The target is a bacterial GFA family protein.

Target sequence: MDNACSQDVILTGGCQCGAVRYALTMAPQNVHYCHCRMCQKAVGNVFASLAPVKKAALRWVKGKPGIYESSNVAQRGFCPACGTPLTFAYKASEWISVTLGSLDDPSAVRPERHYGVESQVPWLAIDDDLPRSRTDESQSPYLRGLVIHQHPDRSDA

Starting binder: SREQRELLAMLERDLRSVIERLKKKDNIYMLEQEADTAENRHKANFAPGDPAGAEVRRLIAEAYALLAEGFEEMKQ

Computed backbone of the complex, before any changes:
């Protein structure tokens, strides 16, 4: 019935249409840009901006996201009604990220670093001194058997 | 050289940040990517025995030890 004495809400957000809403009960840690091809496809932009919190600190206060299994180790949440990309998480991790654009106040957080810079589009310039990391999950000894569910960069028609 | 000293300072800063966040149990998947990037940059610029890279090599070893511990804990 009453779901919610949400005593330590720090930030709120949701999809464009308002059908899916969340509250965060901790400040995001390691807010970042991701330039990898998976993120580019998932959000339909040339990079993603993400704000990680503990899974226990994210509450769905209205509706529930749809889930896309983007790999055998990761899930992406979205609004089934309007399509807004909302979350990314490794299934085994205690962490989940919300998209910065889904926050009610995106200026309340600030990216601290870049991931996936090997796939940054050449014409994009983000002029900062933040640390930059490449992403290559295919070689991780911790992700053996990785299966990615992403269409290749070509036409099959 | 000046470029080498600047790279070593950056790698030390980045690796100390990785180690601190691993000890705080931050997102281990992202921290693996950061450690791998630092190791690859170090290997591309310094021979394994180069005394100038000794502290960076120590930090790399510490980061991977903590990564191994963290992934083992996730197996439960």
């Amino acid at each position: 019935m009453d779901n919610a004495c949400s005593q330590d809400v720090i930030l709120t957000g949701g999809c464009q249409c308002g059908a899916v809403r969340y509250a965060l009960t901790m400040a995001p840690q390691n807010v970042h840009y991701c330039h990898c091809r998976m993120c580019q496809k998932a959000v339909g932009n040339v990079f993603a901006s993400l704000a990680p919190v503990k899974k226990a600190a994210l509450r769905w206060v209205k509706g529930k996201p749809g889930i896309y299994e983007s790999s055998n180790v990761a899930q992406r949440g979205f609004c089934p009604a309007c399509g807004t990309p909302l979350t990314f998480a490794y299934k085994a991790s205690e962490w989940i990220s919300v998209t910065l654009g889904s926050l009610d106040d995106p200026s309340a957080v600030r990216p601290e670093r870049h991931y996936g810079v090997e796939s940054q589009v050449p014409w994009l310039a983000i002029d900062d001194d933040l640390p930059r990391s490449r992403t290559d999950e295919s070689q991780s000894p911790y992700l053996r058997g990785l299966v990615i569910h992403q269409h290749p960069d070509r036409s099959d028609a | 050289s000046r470029e080498q000293r600047e790279l070593l300072a950056m790698l030390e800063r980045d690796l100390r940040s990785v180690i601190e966040r691993l000890k705080k149990k931050d997102n281990i998947y992202m921290l693996e990517q950061e450690a791998d990037t630092a190791e690859n940059r170090h290997k591309a610029n310094f021979a394994p025995g180069d005394p100038a890279g000794a502290e960076v090599r120590r930090l790399i070893a510490e980061a991977y030890a903590l990564l191994a511990e963290g992934f083992e804990e996730m197996k439960q």

All structures and binding outcomes here come from computation, and none has been measured.

Problem: What happens when the starting binder takes E32K, L67V and A68H?

Solution: It is predicted to bind much more weakly, and the starting binder stays as the working design. Binder E32 hydrogen-bonds to target S140 and rests against Y142, which binder L67 and A68 only graze. The variant cannot be placed reliably, so its contacts are unknown. Lysine reverses the charge and cannot accept a hydrogen bond, a plausible but unisolated cause.

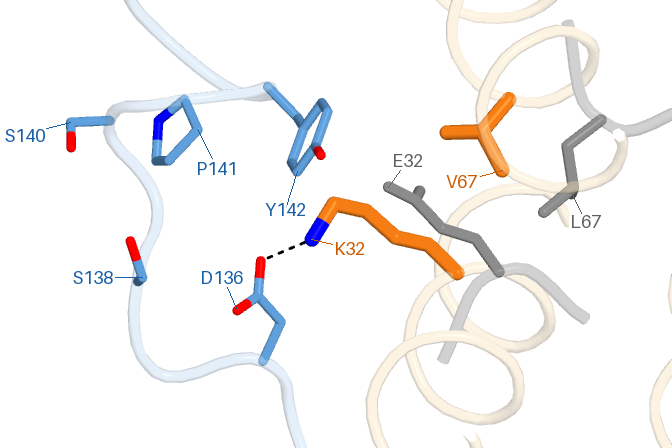
E32K and L67V near target S140 and Y142, with old side chains gray, new ones orange and target residues blue. Only one of the repeated predictions is pictured each time, with dashes for its possible hydrogen bonds; only those that persist from model to model count as bonds in the text.

Problem: How does the binder fare with Y29F and T37H, both in helix 2?

Solution: The modelled interaction gets weaker, so neither is kept. The ring at 29 stays against target Y90 and S93 but trades L143 for Y142. Binder T37 hydrogen-bonds to the backbone of target R134, whereas histidine bonds to that of R132. Binder E32 leaves Y142, yet new hydrogen bonds form nearby, so the contacts do not readily explain the decline.

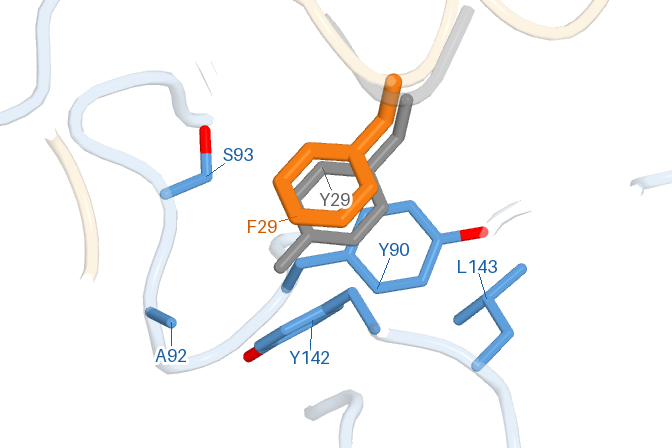
Y29F among target Y90, S93, Y142 and L143.

Problem: What do M10K in helix 1 and the loop substitutions D26G and N27D do?

Solution: This variant is predicted to bind more tightly and becomes the working design. Position 10 makes no lasting contact either way, and 26 still just brushes target W95. Binder D27 keeps asparagine's contact with W95 and adds a hydrogen bond to target S93. A carboxylate is a good partner for a serine hydroxyl, which may explain the gain, though the three changes come together.

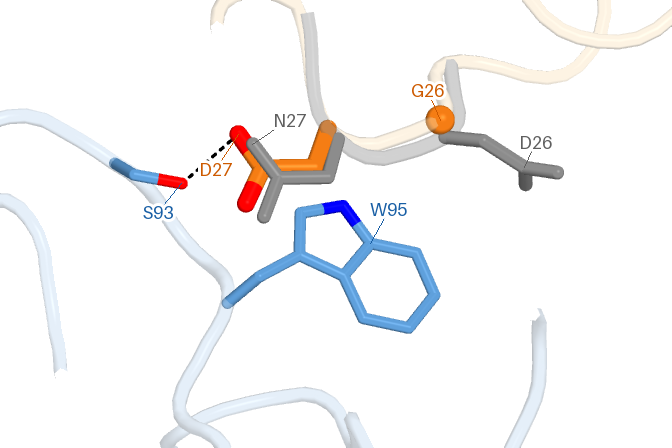
N27D and D26G beside target S93 and W95.

Problem: What is the effect of D36E with F71H?

Solution: The pair is expected to hurt badly and is dropped. Binder D36 lies against target S138, while the longer glutamate reaches the backbone of S140. Histidine at 71, in helix 3, still meets target Y142 but is more polar than phenylalanine, perhaps a poorer match for that ring. Amid other contact changes, the binder loses its hold on target L143 and T135 and a backbone hydrogen bond to W95.

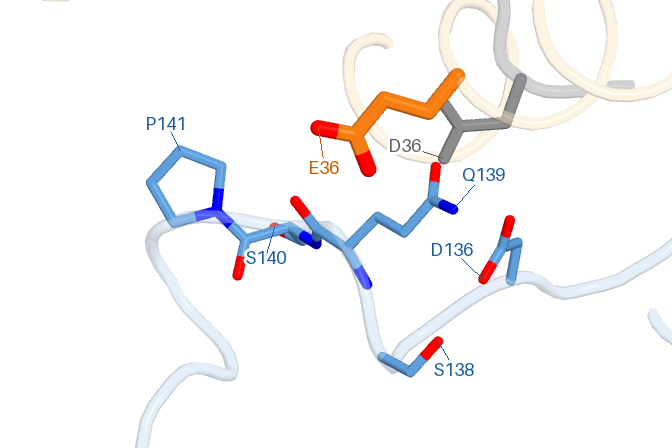
D36E near target S138, Q139 and S140.

Problem: What follows from K25G in the loop and M74I in helix 3?

Solution: The modelled interaction gets stronger, and both join the working design. Binder residue 25 hydrogen-bonds to target W95 through its backbone, so glycine preserves the bond. Isoleucine, like methionine, sits against target A92, and binder Q33 gains contact with target Y115. Glycine may ease the turn, or isoleucine may fit more snugly; the contacts do not say which.

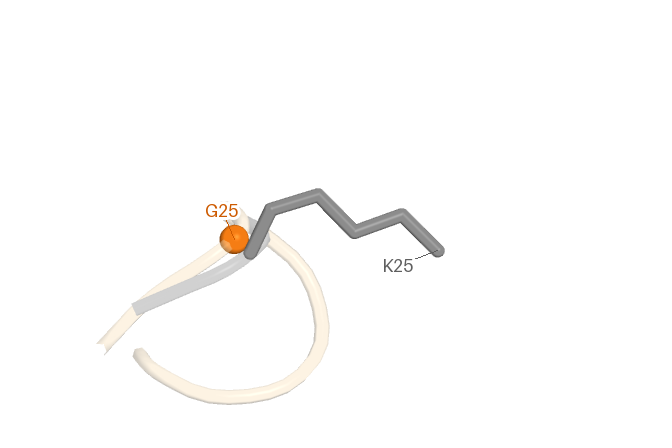
K25G, with no target residue close enough to be drawn.

Problem: How do G25A and F71L affect binding?

Solution: Predicted binding falls sharply, with no trustworthy complex, and the working design stands. Binder G25 supplies the backbone bond to target W95, and F71 leans on target Y142. Since even lysine at 25 allowed that bond, losing the aromatic ring at 71 is the likelier problem.

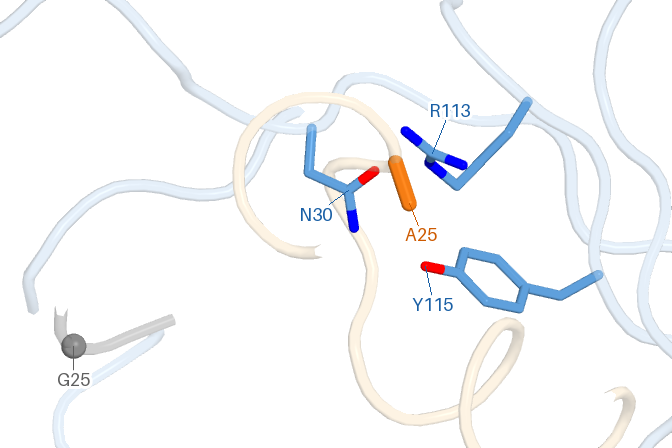
G25A laid onto the earlier design's pose, with target N30, R113 and Y115.

Problem: Where do D27S, E34N and F71M lead?

Solution: They are predicted to be strongly deleterious and are discarded. No dependable binding mode emerges. In the working design, E34 forms a salt bridge with target R113 and a hydrogen bond to Y115, and asparagine lacks both its charge and its reach. The variant also alters the binder's partners for target S93 and Y142, so blame cannot be assigned.

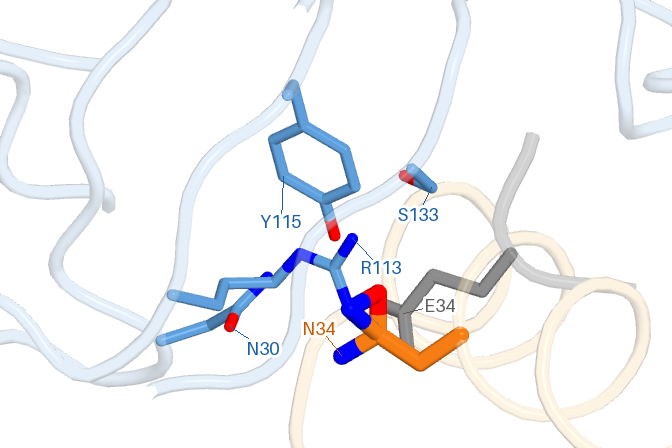
E34N near target R113 and Y115.

Problem: What about G25N, E32D and F71L together?

Solution: The binder is predicted to bind far worse, so none is retained. Its position on the target becomes uncertain. Aspartate keeps the charge of binder E32 but may be too short to reach target S140, while leucine again removes the ring facing Y142. Any effect of asparagine on the loop's bond to W95 is hidden among these.

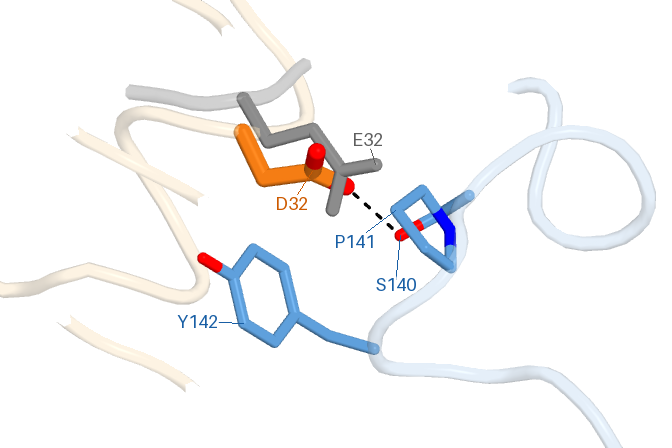
E32D beside target S140, P141 and Y142.

Problem: What does Y29F do when paired with R41D?

Solution: This combination is predicted to be beneficial and becomes the working design. Binder R41 has no stable partner, but D41 forms a salt bridge with target R134, plausibly turning a like-charge mismatch into attraction. F29 keeps target Y90 and S93 and exchanges L143 for A92 and Y142. Binder Q33 gains a hydrogen bond to Y90, D36 meets target E137, and E32 moves its side-chain bond from S140 to S138. Given the earlier result with Y29F, R41D is the likelier contributor.

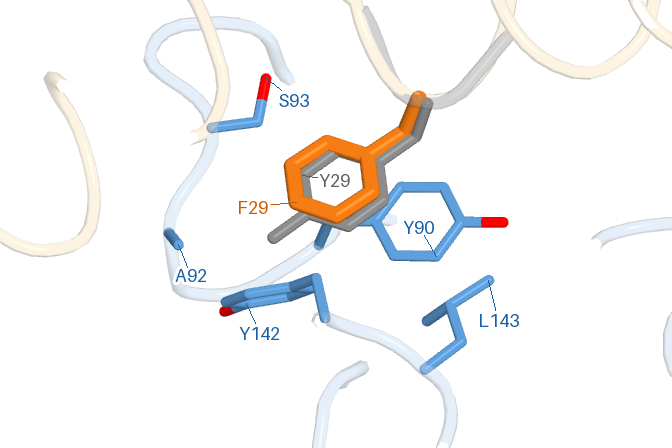
Y29F with target Y90, A92, S93, Y142 and L143.

Problem: How does the design respond to D36E and D41T?

Solution: The modelled interaction gets much weaker, and both are rejected. Binder residue 36 leaves target E137, and neutral threonine gives up the salt bridge to R134. The binder shifts, also losing the Q33 bond to target Y90 and the I74 contact with A92. This fits a useful charge at 41, although D36E has now appeared in two poor variants.

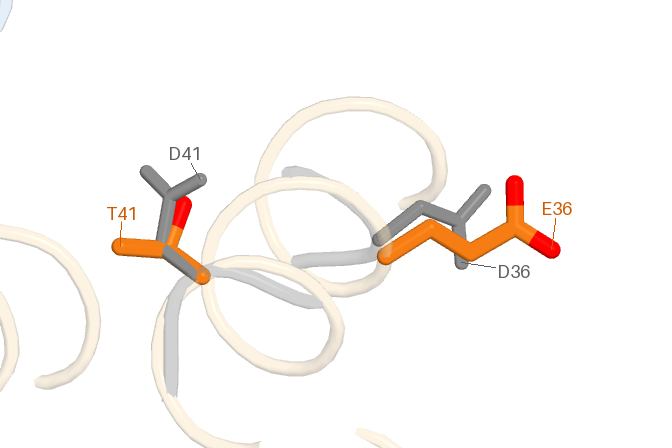
D36E and D41T, with the old binder laid onto the new pose and no target residue close enough to be drawn.

Problem: What comes of G25A, Q33K and E34Q?

Solution: A large loss of binding is predicted, and they are set aside. The variant finds no convincing placement. Binder Q33 bonds to target Y90 and touches Y115 and T135, next to the E34 salt bridge with R113. Adding a positive charge while removing a negative one probably suits this arginine-bearing surface poorly. G25A, at the W95 contact, may also contribute.

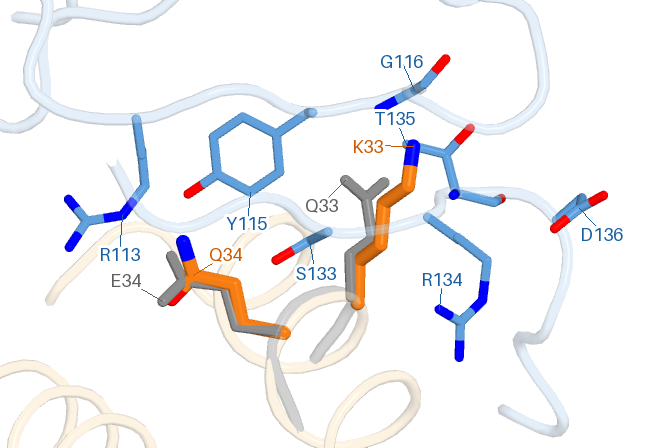
Q33K and E34Q laid onto the earlier design's pose, near target R113, Y115 and T135.

Problem: What happens with the hydrophobic swaps M30I and I74F?

Solution: They are expected to hurt greatly and are not carried forward. Binder M30 nestles against target H32 and Y115, and binder I74 against A92 and Y142. With no reliable structure, the cause is a guess: branched isoleucine may not follow methionine's flexible path, or phenylalanine may be too bulky.

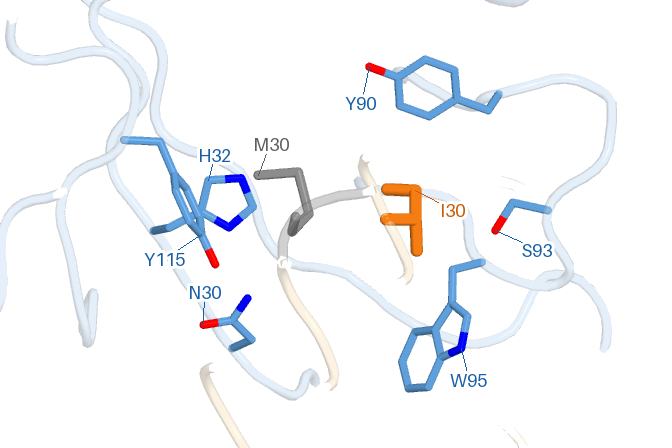
M30I near target H32, Y90 and Y115.

Problem: What do G26Q and F29Y change?

Solution: The pair is predicted to be about neutral, so the working design keeps G26 and F29. Binder Q26 only skims target Q29, N30 and W95. Tyrosine at 29 returns to target L143, leaving A92 and Y142. Binder E32 regains its side-chain bond to S140 and its contact with Y142, while Q33 loses its bond to Y90. Either ring appears workable at 29.

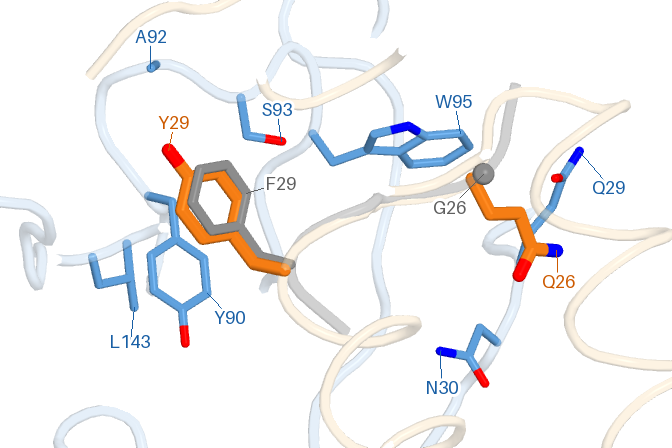
F29Y and G26Q with target Q29, N30, Y90, W95 and L143.

Problem: How do D27I and E32Y play out?

Solution: The variant is predicted to bind much more weakly and is dropped. Isoleucine contacts target P52 and W95 but cannot hydrogen-bond to S93. Tyrosine lies against target S140 and Y142, without glutamate's bonds to S138 and the S140 backbone. The binder also moves on the target. Added nonpolar contact apparently fails to repay the lost polar bonds.

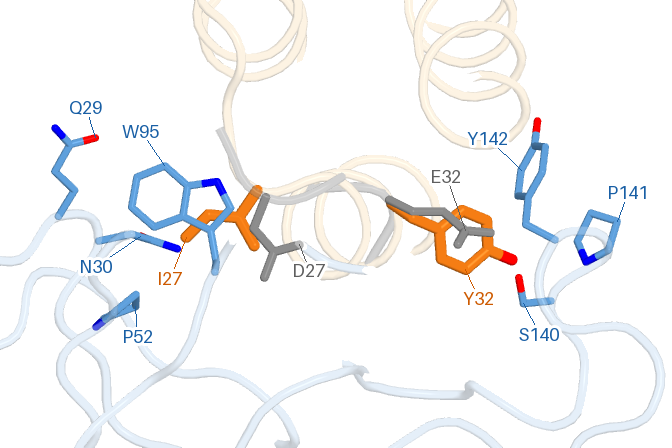
E32Y and D27I near target P52, W95, S140 and Y142.

Problem: What is the result of G26L and D27R in the loop?

Solution: Modelled binding is far worse, with no credible docking, and the loop stays as it is. Binder G26 hardly reaches target W95, while D27 touches it and bonds to S93. Two larger side chains may crowd this turn, and arginine brings a positive charge near target K54.

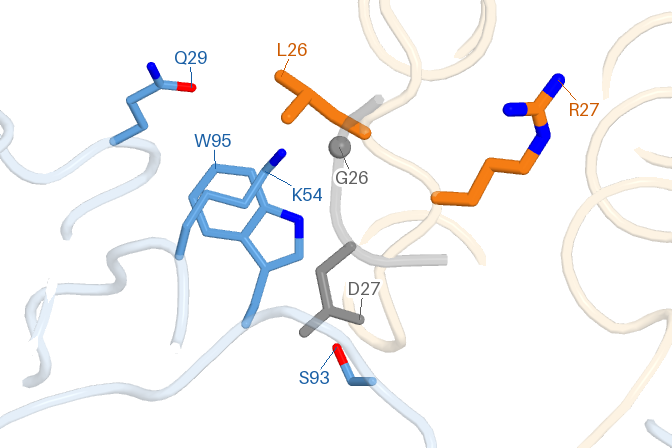
D27R and G26L laid onto the earlier design's pose, near target K54, S93 and W95.

Problem: How does the binder do with D27N and G70A?

Solution: These are predicted to be highly deleterious, and neither is adopted. Asparagine still touches target W95 but loses the S93 hydrogen bond, mirroring the earlier N27D change. Contacts with target E137 and the bond to Y90 also disappear. This supports aspartate at 27, although alanine at 70, which has no steady target contact, could disturb the binder's own packing.

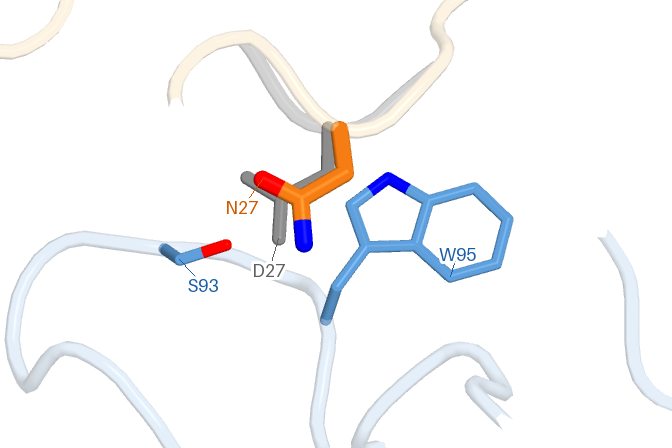
D27N beside target S93 and W95.

Problem: What effect do F29S and F71N have?

Solution: The predicted interaction weakens drastically, leaving the working design unchanged. No well-defined complex results. Binder F29 spans target Y90, A92, S93 and Y142, and F71 also meets Y142. Small polar side chains probably leave this largely aromatic patch uncovered.

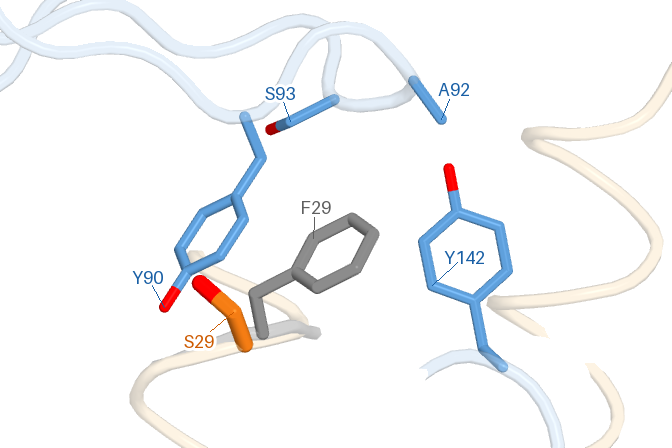
F29S laid onto the earlier design's pose, with target Y90, A92, S93 and Y142.

Problem: What do E34Y and I74V bring?

Solution: Binding is expected to suffer severely, so both are discarded. The variant's placement is again unreliable. Tyrosine cannot reproduce the salt bridge from binder E34 to target R113, and valine offers less surface to A92 and Y142. Every variant replacing E34 fares badly, though none changes it alone.

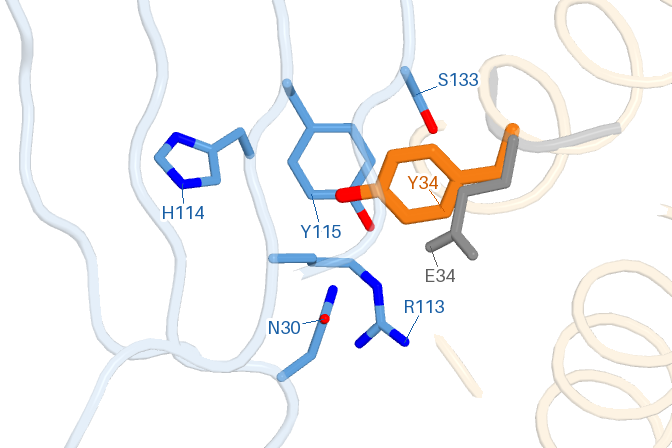
E34Y laid onto the earlier design's pose, near target R113 and Y115.

The best design overall carries M10K, K25G, D26G, N27D, Y29F, R41D and M74I. It is predicted to bind far better than the starting binder, with a confidently modelled interface.

Final binder: SREQRELLAKLERDLRSVIERLKKGGDIFMLEQEADTAENDHKANFAPGDPAGAEVRRLIAEAYALLAEGFEEIKQ

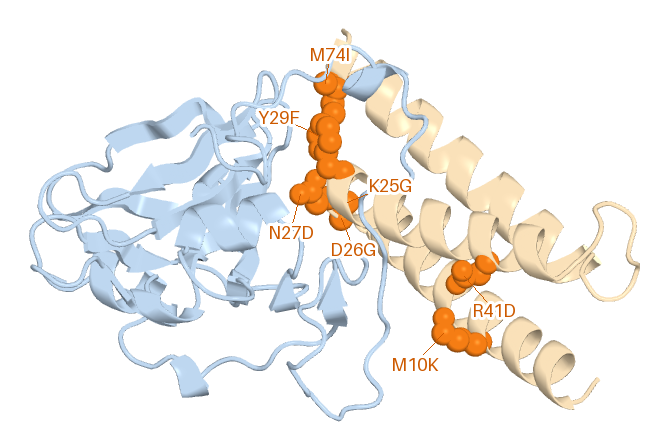
The whole final complex, with the target pale blue, the binder pale orange and side chains that differ from the start as orange spheres.

Against this target, the predictions favor a binder whose second helix carries most of the interface, with acids facing the target's arginines: E34 for R113 and Y115, and D41 for R134. They also favor polar partners in between, with E32 bonding to target S138 and S140, Q33 to Y90, T37 to the R134 backbone and N40 to E137. In the preceding loop, binder G25 offers its backbone to target W95, and D27 bonds to S93.

The favored nonpolar side chains are an aromatic ring at binder position 29, methionine at 30 against target H32 and Y115, phenylalanine at 71 against Y142, and isoleucine at 74 against A92 and Y142. The predictions argue against removing the acids at 27, 32, 34 and 41, lengthening D36, replacing F71 or putting a positive charge at 27, 32 or 33. Because every variant combines substitutions, each of these preferences is an inference.